Researcher: The target is a PDZ domain-containing protein from Guillardia theta: MNASLASTKQPAGQGKRGGVGIVCCHEDLSGALRVIACVKGSPAERSKKIFPGMALVKIDEEPVEGKSMERIGILMGGTIGSSVRLTLLQPDKHPVSVTLQRAPC

The starting minibinder is: QDNLEISAEVEPTRTRLPSGRIQTIFPTIIRVRVNGEEVVRRYAIDPEDFGGRVPSPLVEHRGHRLRFYFFVEPEESQ

Backbone model:
Amino acid sequence: MNASLASTKQPAGQGKRGGVGIVCCHEDLSGALRVIACVKGSPAERSKKIFPGMALVKIDEEPVEGKSMERIGILMGGTIGSSVRLTLLQPDKHPVSVTLQRAPC
Amino acid sequence: QDNLEISAEVEPTRTRLPSGRIQTIFPTIIRVRVNGEEVVRRYAIDPEDFGGRVPSPLVEHRGHRLRFYFFVEPEESQ
């Protein structure tokens, strides 16, 4: 869909999508989906709990393994102001759980 | 065994278009360092053009094959 089309759909501004603002990397054949940066000013950055090198392993109750990147993007995003719980692993450590509120990012 | 280090910087930039709409893009600098050897890739991600979830083209450096994913969302224009 060309975003330059003015959306004439129902003005459901309440349905506007937000996210948490992360950039990830995947290495072919063996890679986890690893965080490489948080977007400046994003919920992820403001949490002070998400750092480069962490592997994203679960979004809310959904494991990341085996899902397409499109599906992961859908799970990561949602209504601005809603919460999402991310489960991440440090390269050599236990899982850590982070709850973020989605925002424009 | 390689020492692979990846870093990135992403800061949203808002630009007013001639139409009066606000466009938000995500300039991104990614550095890939393998055993002290670095390559740099620059992107200007517009989530409205790509949906924000399209992977980067493959980046191959010193035998490592990498794809980057930008989980960013469009800002609604008013």
């Amino acid at each position: 869909m060309n975003a330059s089309l003015a959306s004439t759909k129902q003005p459901a501004g309440q349905g506007k999508r937000g996210g948490v603002g992360i950039v990830c990397c995947h290495e072919d054949l063996s890679g986890a989906l690893r965080v490489i940066a948080c977007v400046k000013g994003s919920p992820a950055e403001r949490s002070k709990k998400i750092f480069p090198g962490m592997a994203l392993v679960k979004i809310d109750e959904e494991p990341v393994e085996g899902k397409s990147m499109e599906r992961i993007g859908i799970l990561m995003g949602g209504t601005i102001g809603s919460s999402v719980r991310l489960t991440l692993l440090q390269p050599d450590k236990h899982p850590v759980s982070v709850t973020l509120q989605r925002a424009p990012c | 065994q390689d020492n692979l280090e990846i870093s990135a910087e992403v800061e949203p930039t808002r630009t007013r278009l001639p139409s009066g709409r606000i466009q938000t893009i995500f300039p991104t600098i990614i550095r890939v360092r393998v055993n002290g050897e670095e390559v740099v890739r620059r992107y200007a991600i517009d989530p409205e053009d790509f949906g924000g979830r399209v992977p980067s083209p493959l980046v191959e450096h010193r035998g490592h094959r990498l794809r980057f994913y930008f989980f960013v969302e469009p800002e609604e224009s008013q």

Modeller: All structures and binding effects discussed here are computed, not measured.

Researcher: What does p.Phe26Tyr + p.Asp46Asn do to the binder?

Modeller: It is predicted to strengthen binding and becomes the baseline. Tyr26, on strand 2, lies against target Val39 and Cys105 as phenylalanine does, while loop position 46 has no lasting target contact either way. The contacts don't explain the gain.

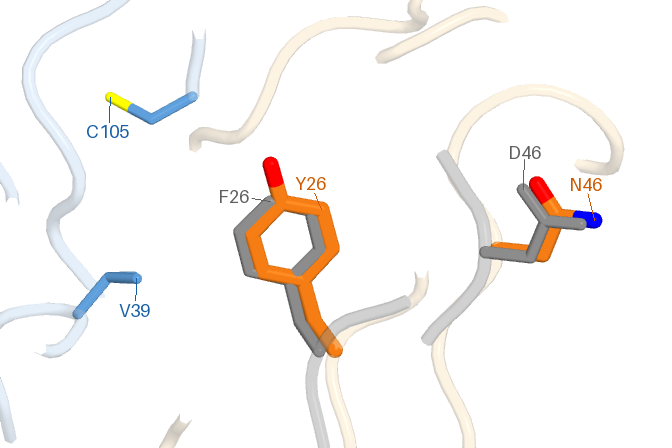
The swaps p.Phe26Tyr + p.Asp46Asn with target Val39 and Cys105; close-ups show old side chains gray, new ones orange and target residues blue. In every panel, a dashed line is a polar contact in that particular model; the text goes by what most predictions agree on, which may be fewer bonds.

Researcher: And p.Arg21His + p.Ser77Gly?

Modeller: Predicted binding is much weaker, so the baseline stays. Position 21, on strand 2, makes no steady contact, and loop residue Ser77 only grazes target Lys16 before the swap. Yet the pose shifts, and binder Val10 loses its backbone hydrogen bond to target Lys40. The cause may be indirect.

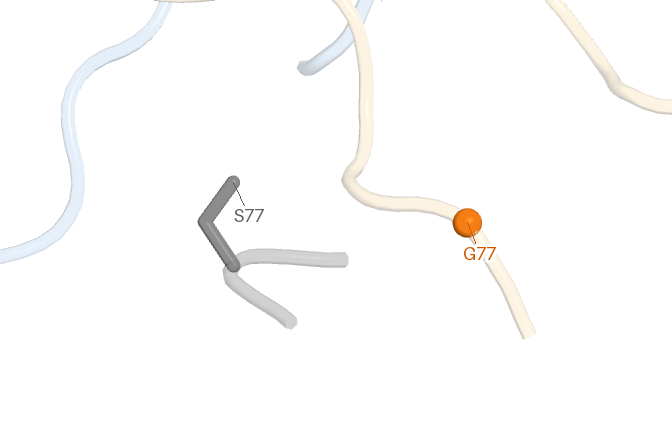
The swap p.Ser77Gly, with the old binder laid onto the new pose and no target residue near enough to draw.

Researcher: What about p.Arg21Phe + p.Glu73Pro?

Modeller: This pair is predicted to bind far more weakly and is dropped. Binder Glu73, in a loop, forms a salt bridge with target Arg17 and a backbone hydrogen bond with target Cys105. Proline, lacking both charge and an amide hydrogen, makes neither. However, both steps replacing Arg21 lose the same strand 1 contacts, so that swap may contribute.

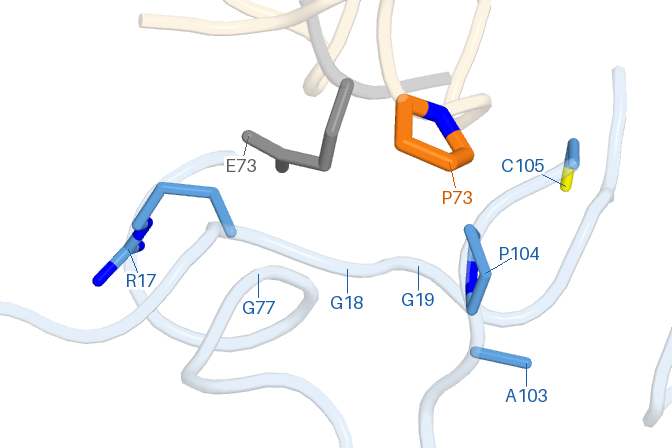
The swap p.Glu73Pro with target Arg17, Gly18, Gly19 and Cys105.

Researcher: How does p.Tyr26Met + p.Arg67Phe fare?

Modeller: It is predicted to be very harmful and is discarded. The variant has no reliable pose. In the baseline, Tyr26 covers target Val39 and Cys105, and Arg67, on strand 5, pairs through its backbone with target His26. Either swap could be responsible.

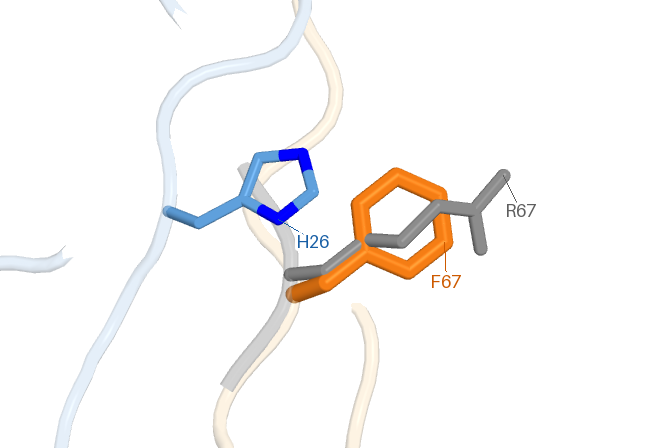
The swap p.Arg67Phe with target His26.

Researcher: What comes of p.Pro27Asn + p.Phe68Leu?

Modeller: Predicted binding is stronger, and both swaps are kept. On strand 5, the smaller Leu68 retains target Ile36 but loses Cys25. Asn27, on strand 2, has no steady contact, but its neighbour Tyr26 gains a hydrogen bond to the backbone of target Cys105, and binder Phe71 gains a backbone bond to target Gly21. Removing proline may let the strand settle, though neither swap is isolated.

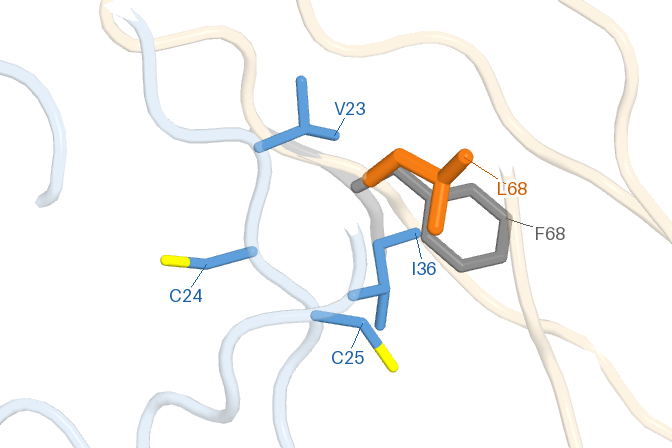
The swap p.Phe68Leu with target Val23, Cys24, Cys25 and Ile36.

Researcher: And p.Val10Met + p.Glu73Ile?

Modeller: The step is predicted to weaken binding sharply and is not kept. No convincing pose emerges. Baseline Val10, on strand 1, rests on target Val39 and bonds to the backbone of Lys40, while Glu73 lies along target Arg17 to Gly19. Longer methionine or beta-branched isoleucine might fit poorly, but I can't separate them.

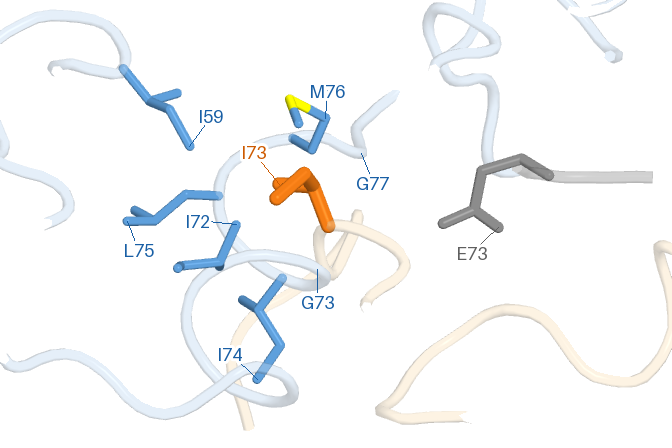
The swap p.Glu73Ile, laid onto the earlier pose, with target Ile72, Gly73, Met76 and Gly77.

Researcher: What does p.Glu11Leu + p.Phe70Tyr do?

Modeller: Predicted binding is about the same, so the baseline stands. Leu11, on strand 1, touches target Lys40 as glutamate does, suggesting the charge is dispensable. Tyr70, on strand 5, preserves the ring contact with target Val23.

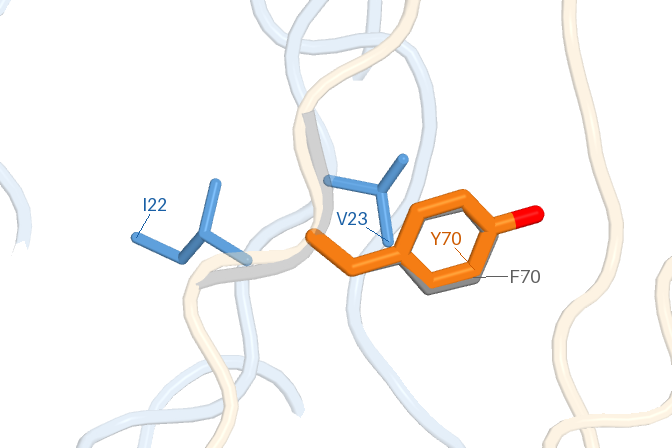
The swap p.Phe70Tyr with target Ile22 and Val23.

Researcher: How about p.Leu68Asp + p.Tyr69Phe?

Modeller: It is predicted to bind much more weakly and is set aside. The pose is uncertain. Baseline Leu68 sits on target Ile36, a hydrophobic surface where aspartate would probably be costly to bury. Binder Tyr69 pairs with the backbone of target Cys24 and touches Met69, roles phenylalanine could plausibly fill.

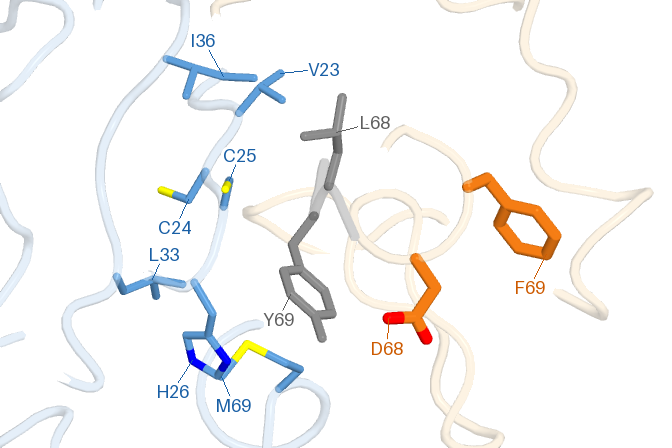
The swaps p.Leu68Asp + p.Tyr69Phe, laid onto the earlier pose, with target Cys24, Ile36 and Met69.

Researcher: And p.Glu11Lys + p.Glu75Gln?

Modeller: These are predicted to be harmless, without displacing the baseline. Lys11 only brushes target Lys40, and loop residue Gln75 gives up glutamate's contact with target Pro104. Neither acidic side chain seems essential.

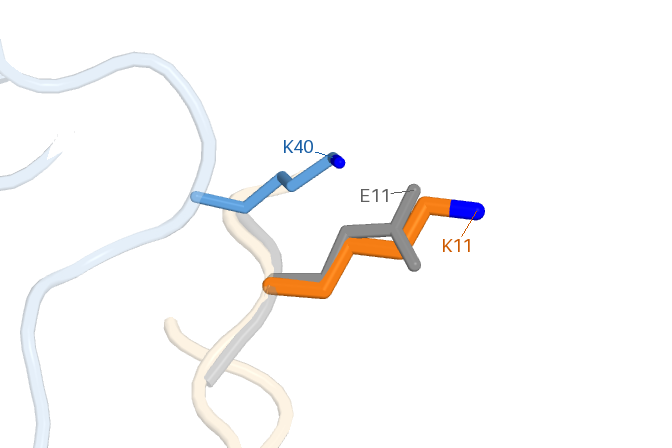
The swap p.Glu11Lys with target Lys40.

Researcher: What happens with p.Tyr69Phe + p.Glu73Leu?

Modeller: Predicted binding hardly moves, and the baseline remains. Phe69 keeps target Cys24 and Met69 and adds His26, which points to Asp68 as the earlier problem. Leu73 loses the salt bridge but still lies along target Arg17 to Gly19 and bonds to the backbone of Cys105. That fit may matter more than charge.

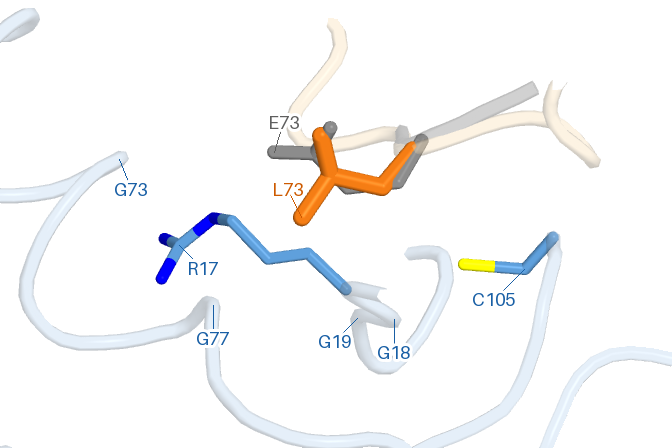
The swap p.Glu73Leu with target Arg17, Gly18, Gly19 and Cys105.

Researcher: What about p.Phe71Tyr + p.Glu75Asp?

Modeller: The pair is predicted to be neutral and is not adopted. On strand 5, Tyr71 fills the same hydrophobic pocket as phenylalanine, formed by target Cys24, Leu33, Ile72, Gly73 and Met76, and also touches Ile22. The shorter Asp75 still reaches target Pro104.

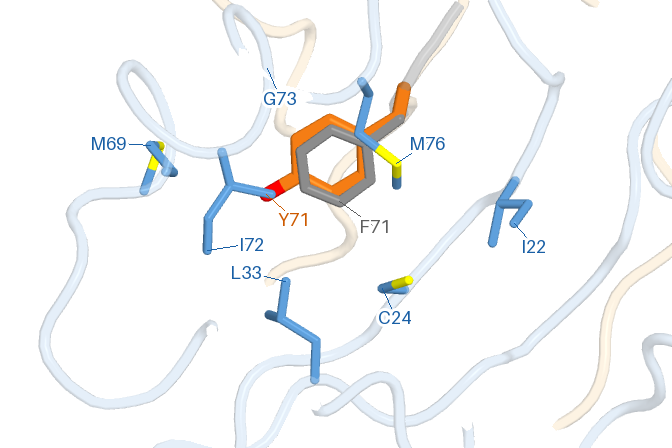
The swap p.Phe71Tyr with target Ile22, Cys24, Leu33, Ile72 and Met76.

Researcher: And p.Val10Asn + p.Phe70Pro?

Modeller: Predicted binding is far weaker, so both are dropped. No dependable pose is found. Asparagine would put a polar group against target Val39. Proline would remove the ring lying on target Val23 and probably distort the binder strand that pairs with the target. Either could do the damage.

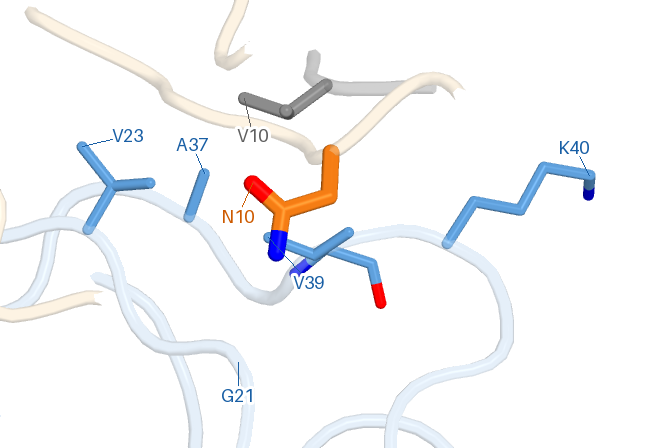
The swap p.Val10Asn, laid onto the earlier pose, with target Val23, Val39 and Lys40.

Researcher: What does p.Pro57Val + p.Leu68Phe give?

Modeller: It is predicted to bind more tightly and becomes the baseline. The restored Phe68 spans target Cys25 and Ile36, where leucine reaches only Ile36, and binder Leu66 also gains Cys25. Val57 has no steady target contact, but valine suits a beta strand better than proline and may stabilize strand 4. The credit can't be divided.

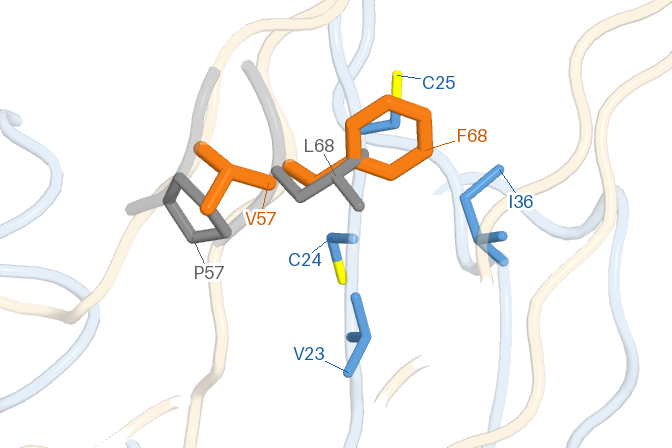
The swaps p.Pro57Val + p.Leu68Phe with target Val23, Cys24, Cys25 and Ile36.

Researcher: How does p.Leu4Tyr + p.Ala8Phe compare?

Modeller: It is predicted to weaken binding and is not kept. Both sit on strand 1. Position 4 skims target Glu27 either way. Phe8 presses on target Val23, Ile36 and Ala37, more contact than alanine makes, but binder Pro12 loses target Lys40. The bulk may nudge the strand out of place.

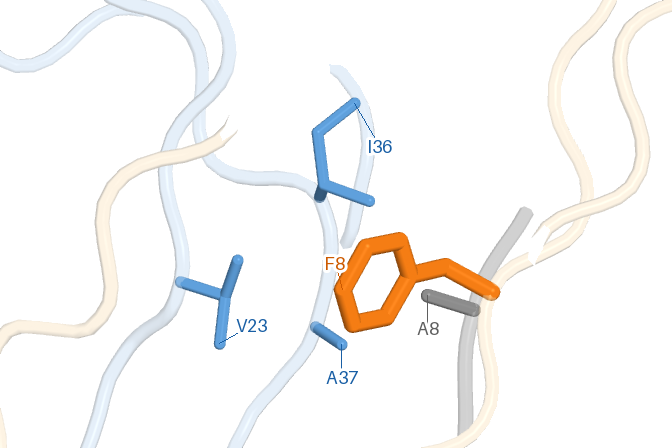
The swap p.Ala8Phe with target Val23, Ile36 and Ala37.

Researcher: And p.Leu66Pro + p.Glu75Asp?

Modeller: The step is predicted to be severely harmful and is discarded. It yields no trustworthy pose. Baseline Leu66 rests on target Cys25 and Glu27, between binder residues that pair with the target's backbone. Since Asp75 is tolerated in an earlier step, proline disrupting strand 5 is the likelier cause.

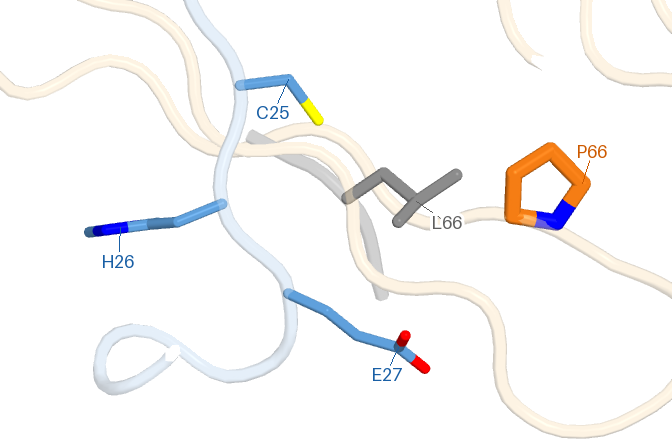
The swap p.Leu66Pro, laid onto the earlier pose, with target Cys25, His26 and Glu27.

Researcher: What about p.Pro12Ile + p.Arg14Gln?

Modeller: Predicted binding is essentially unchanged, as is the baseline. On strand 1, Ile12 keeps target Val39 and trades Lys40 for Cys105, apparently an even exchange. Position 14 makes no lasting contact with either side chain.

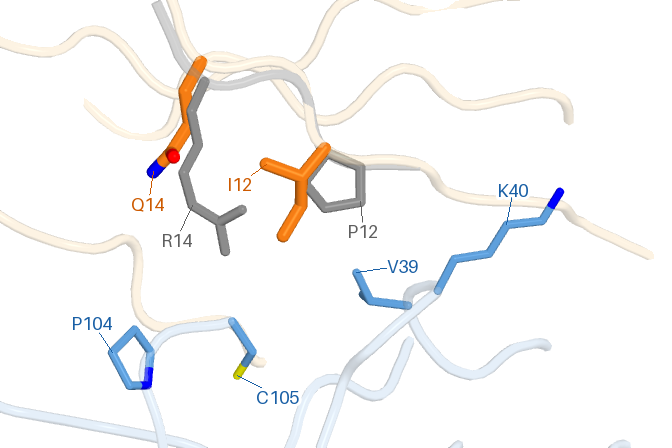
The swaps p.Pro12Ile + p.Arg14Gln with target Val39, Lys40 and Cys105.

Researcher: And p.Glu73Gln + p.Gln78Arg?

Modeller: They are predicted to be harmless but bring no gain, so the baseline holds. Like leucine, Gln73 gives up the salt bridge to target Arg17 while keeping the backbone bond to Cys105. Arg78, at the binder's tail, merely grazes target Lys16.

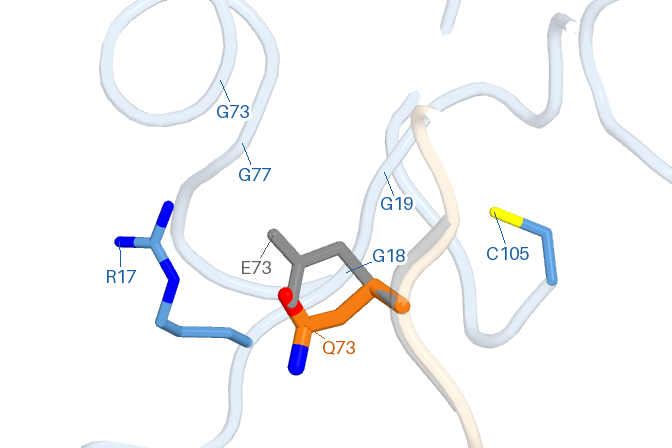
The swap p.Glu73Gln with target Arg17, Gly18 and Cys105.

Researcher: What does p.Arg65Asn + p.Phe71Leu do?

Modeller: Predicted binding stays about level, and neither is adopted. Asn65, on strand 5, keeps the backbone bond to target Asp28. Leu71 keeps those to target Gly21 and Ile22, though its side chain reaches only Ile72 and Met76. A smaller hydrophobic residue seems sufficient in this pocket.

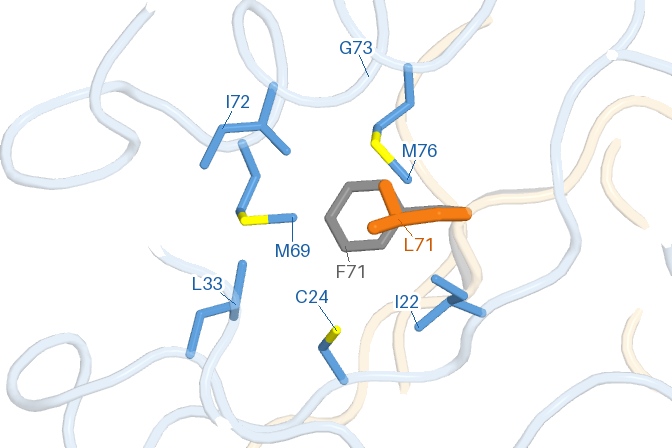
The swap p.Phe71Leu with target Ile22, Cys24, Leu33, Ile72 and Met76.

Researcher: Which design is best overall?

Modeller: The one carrying p.Phe26Tyr + p.Pro27Asn + p.Asp46Asn + p.Pro57Val, with Phe68 restored. It has a confident modelled interface and is predicted to bind far more tightly than the start: QDNLEISAEVEPTRTRLPSGRIQTIYNTIIRVRVNGEEVVRRYAINPEDFGGRVPSVLVEHRGHRLRFYFFVEPEESQ

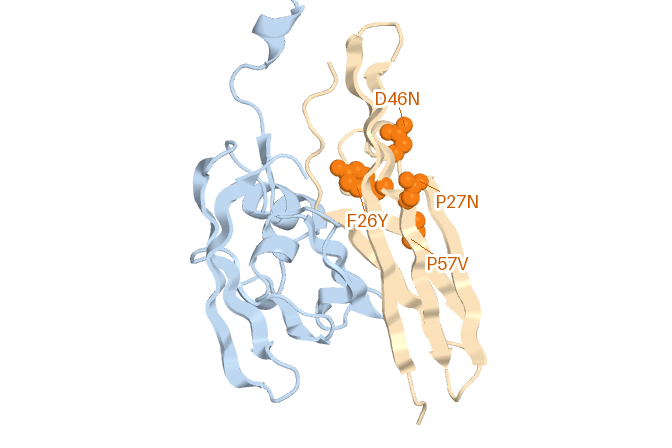
The final complex, with the target pale blue, the binder pale orange and side chains differing from the start as orange spheres.

Researcher: What does this target want from a binder?

Modeller: The predictions favor an unbroken strand, binder residues 65 to 71, pairing through its backbone with the target between Gly21 and Asp28. Its side chains should be largely hydrophobic: leucine at 66, phenylalanine or leucine at 68, aromatic rings at 69 and 70, and phenylalanine, tyrosine or leucine at 71 in the pocket by target Ile72 and Met76.

Alongside, they favor binder Val10 on target Val39, binder Tyr26 reaching target Cys105, and glutamate, glutamine or leucine at 73, preserving the backbone bond to Cys105. Charge at binder positions 11, 65, 73 and 75 appears optional.

With the caveat that every swap comes paired, they argue against proline at binder positions 66, 70 or 73, aspartate at 68, bulk at 8, and replacing Val10 or Arg21.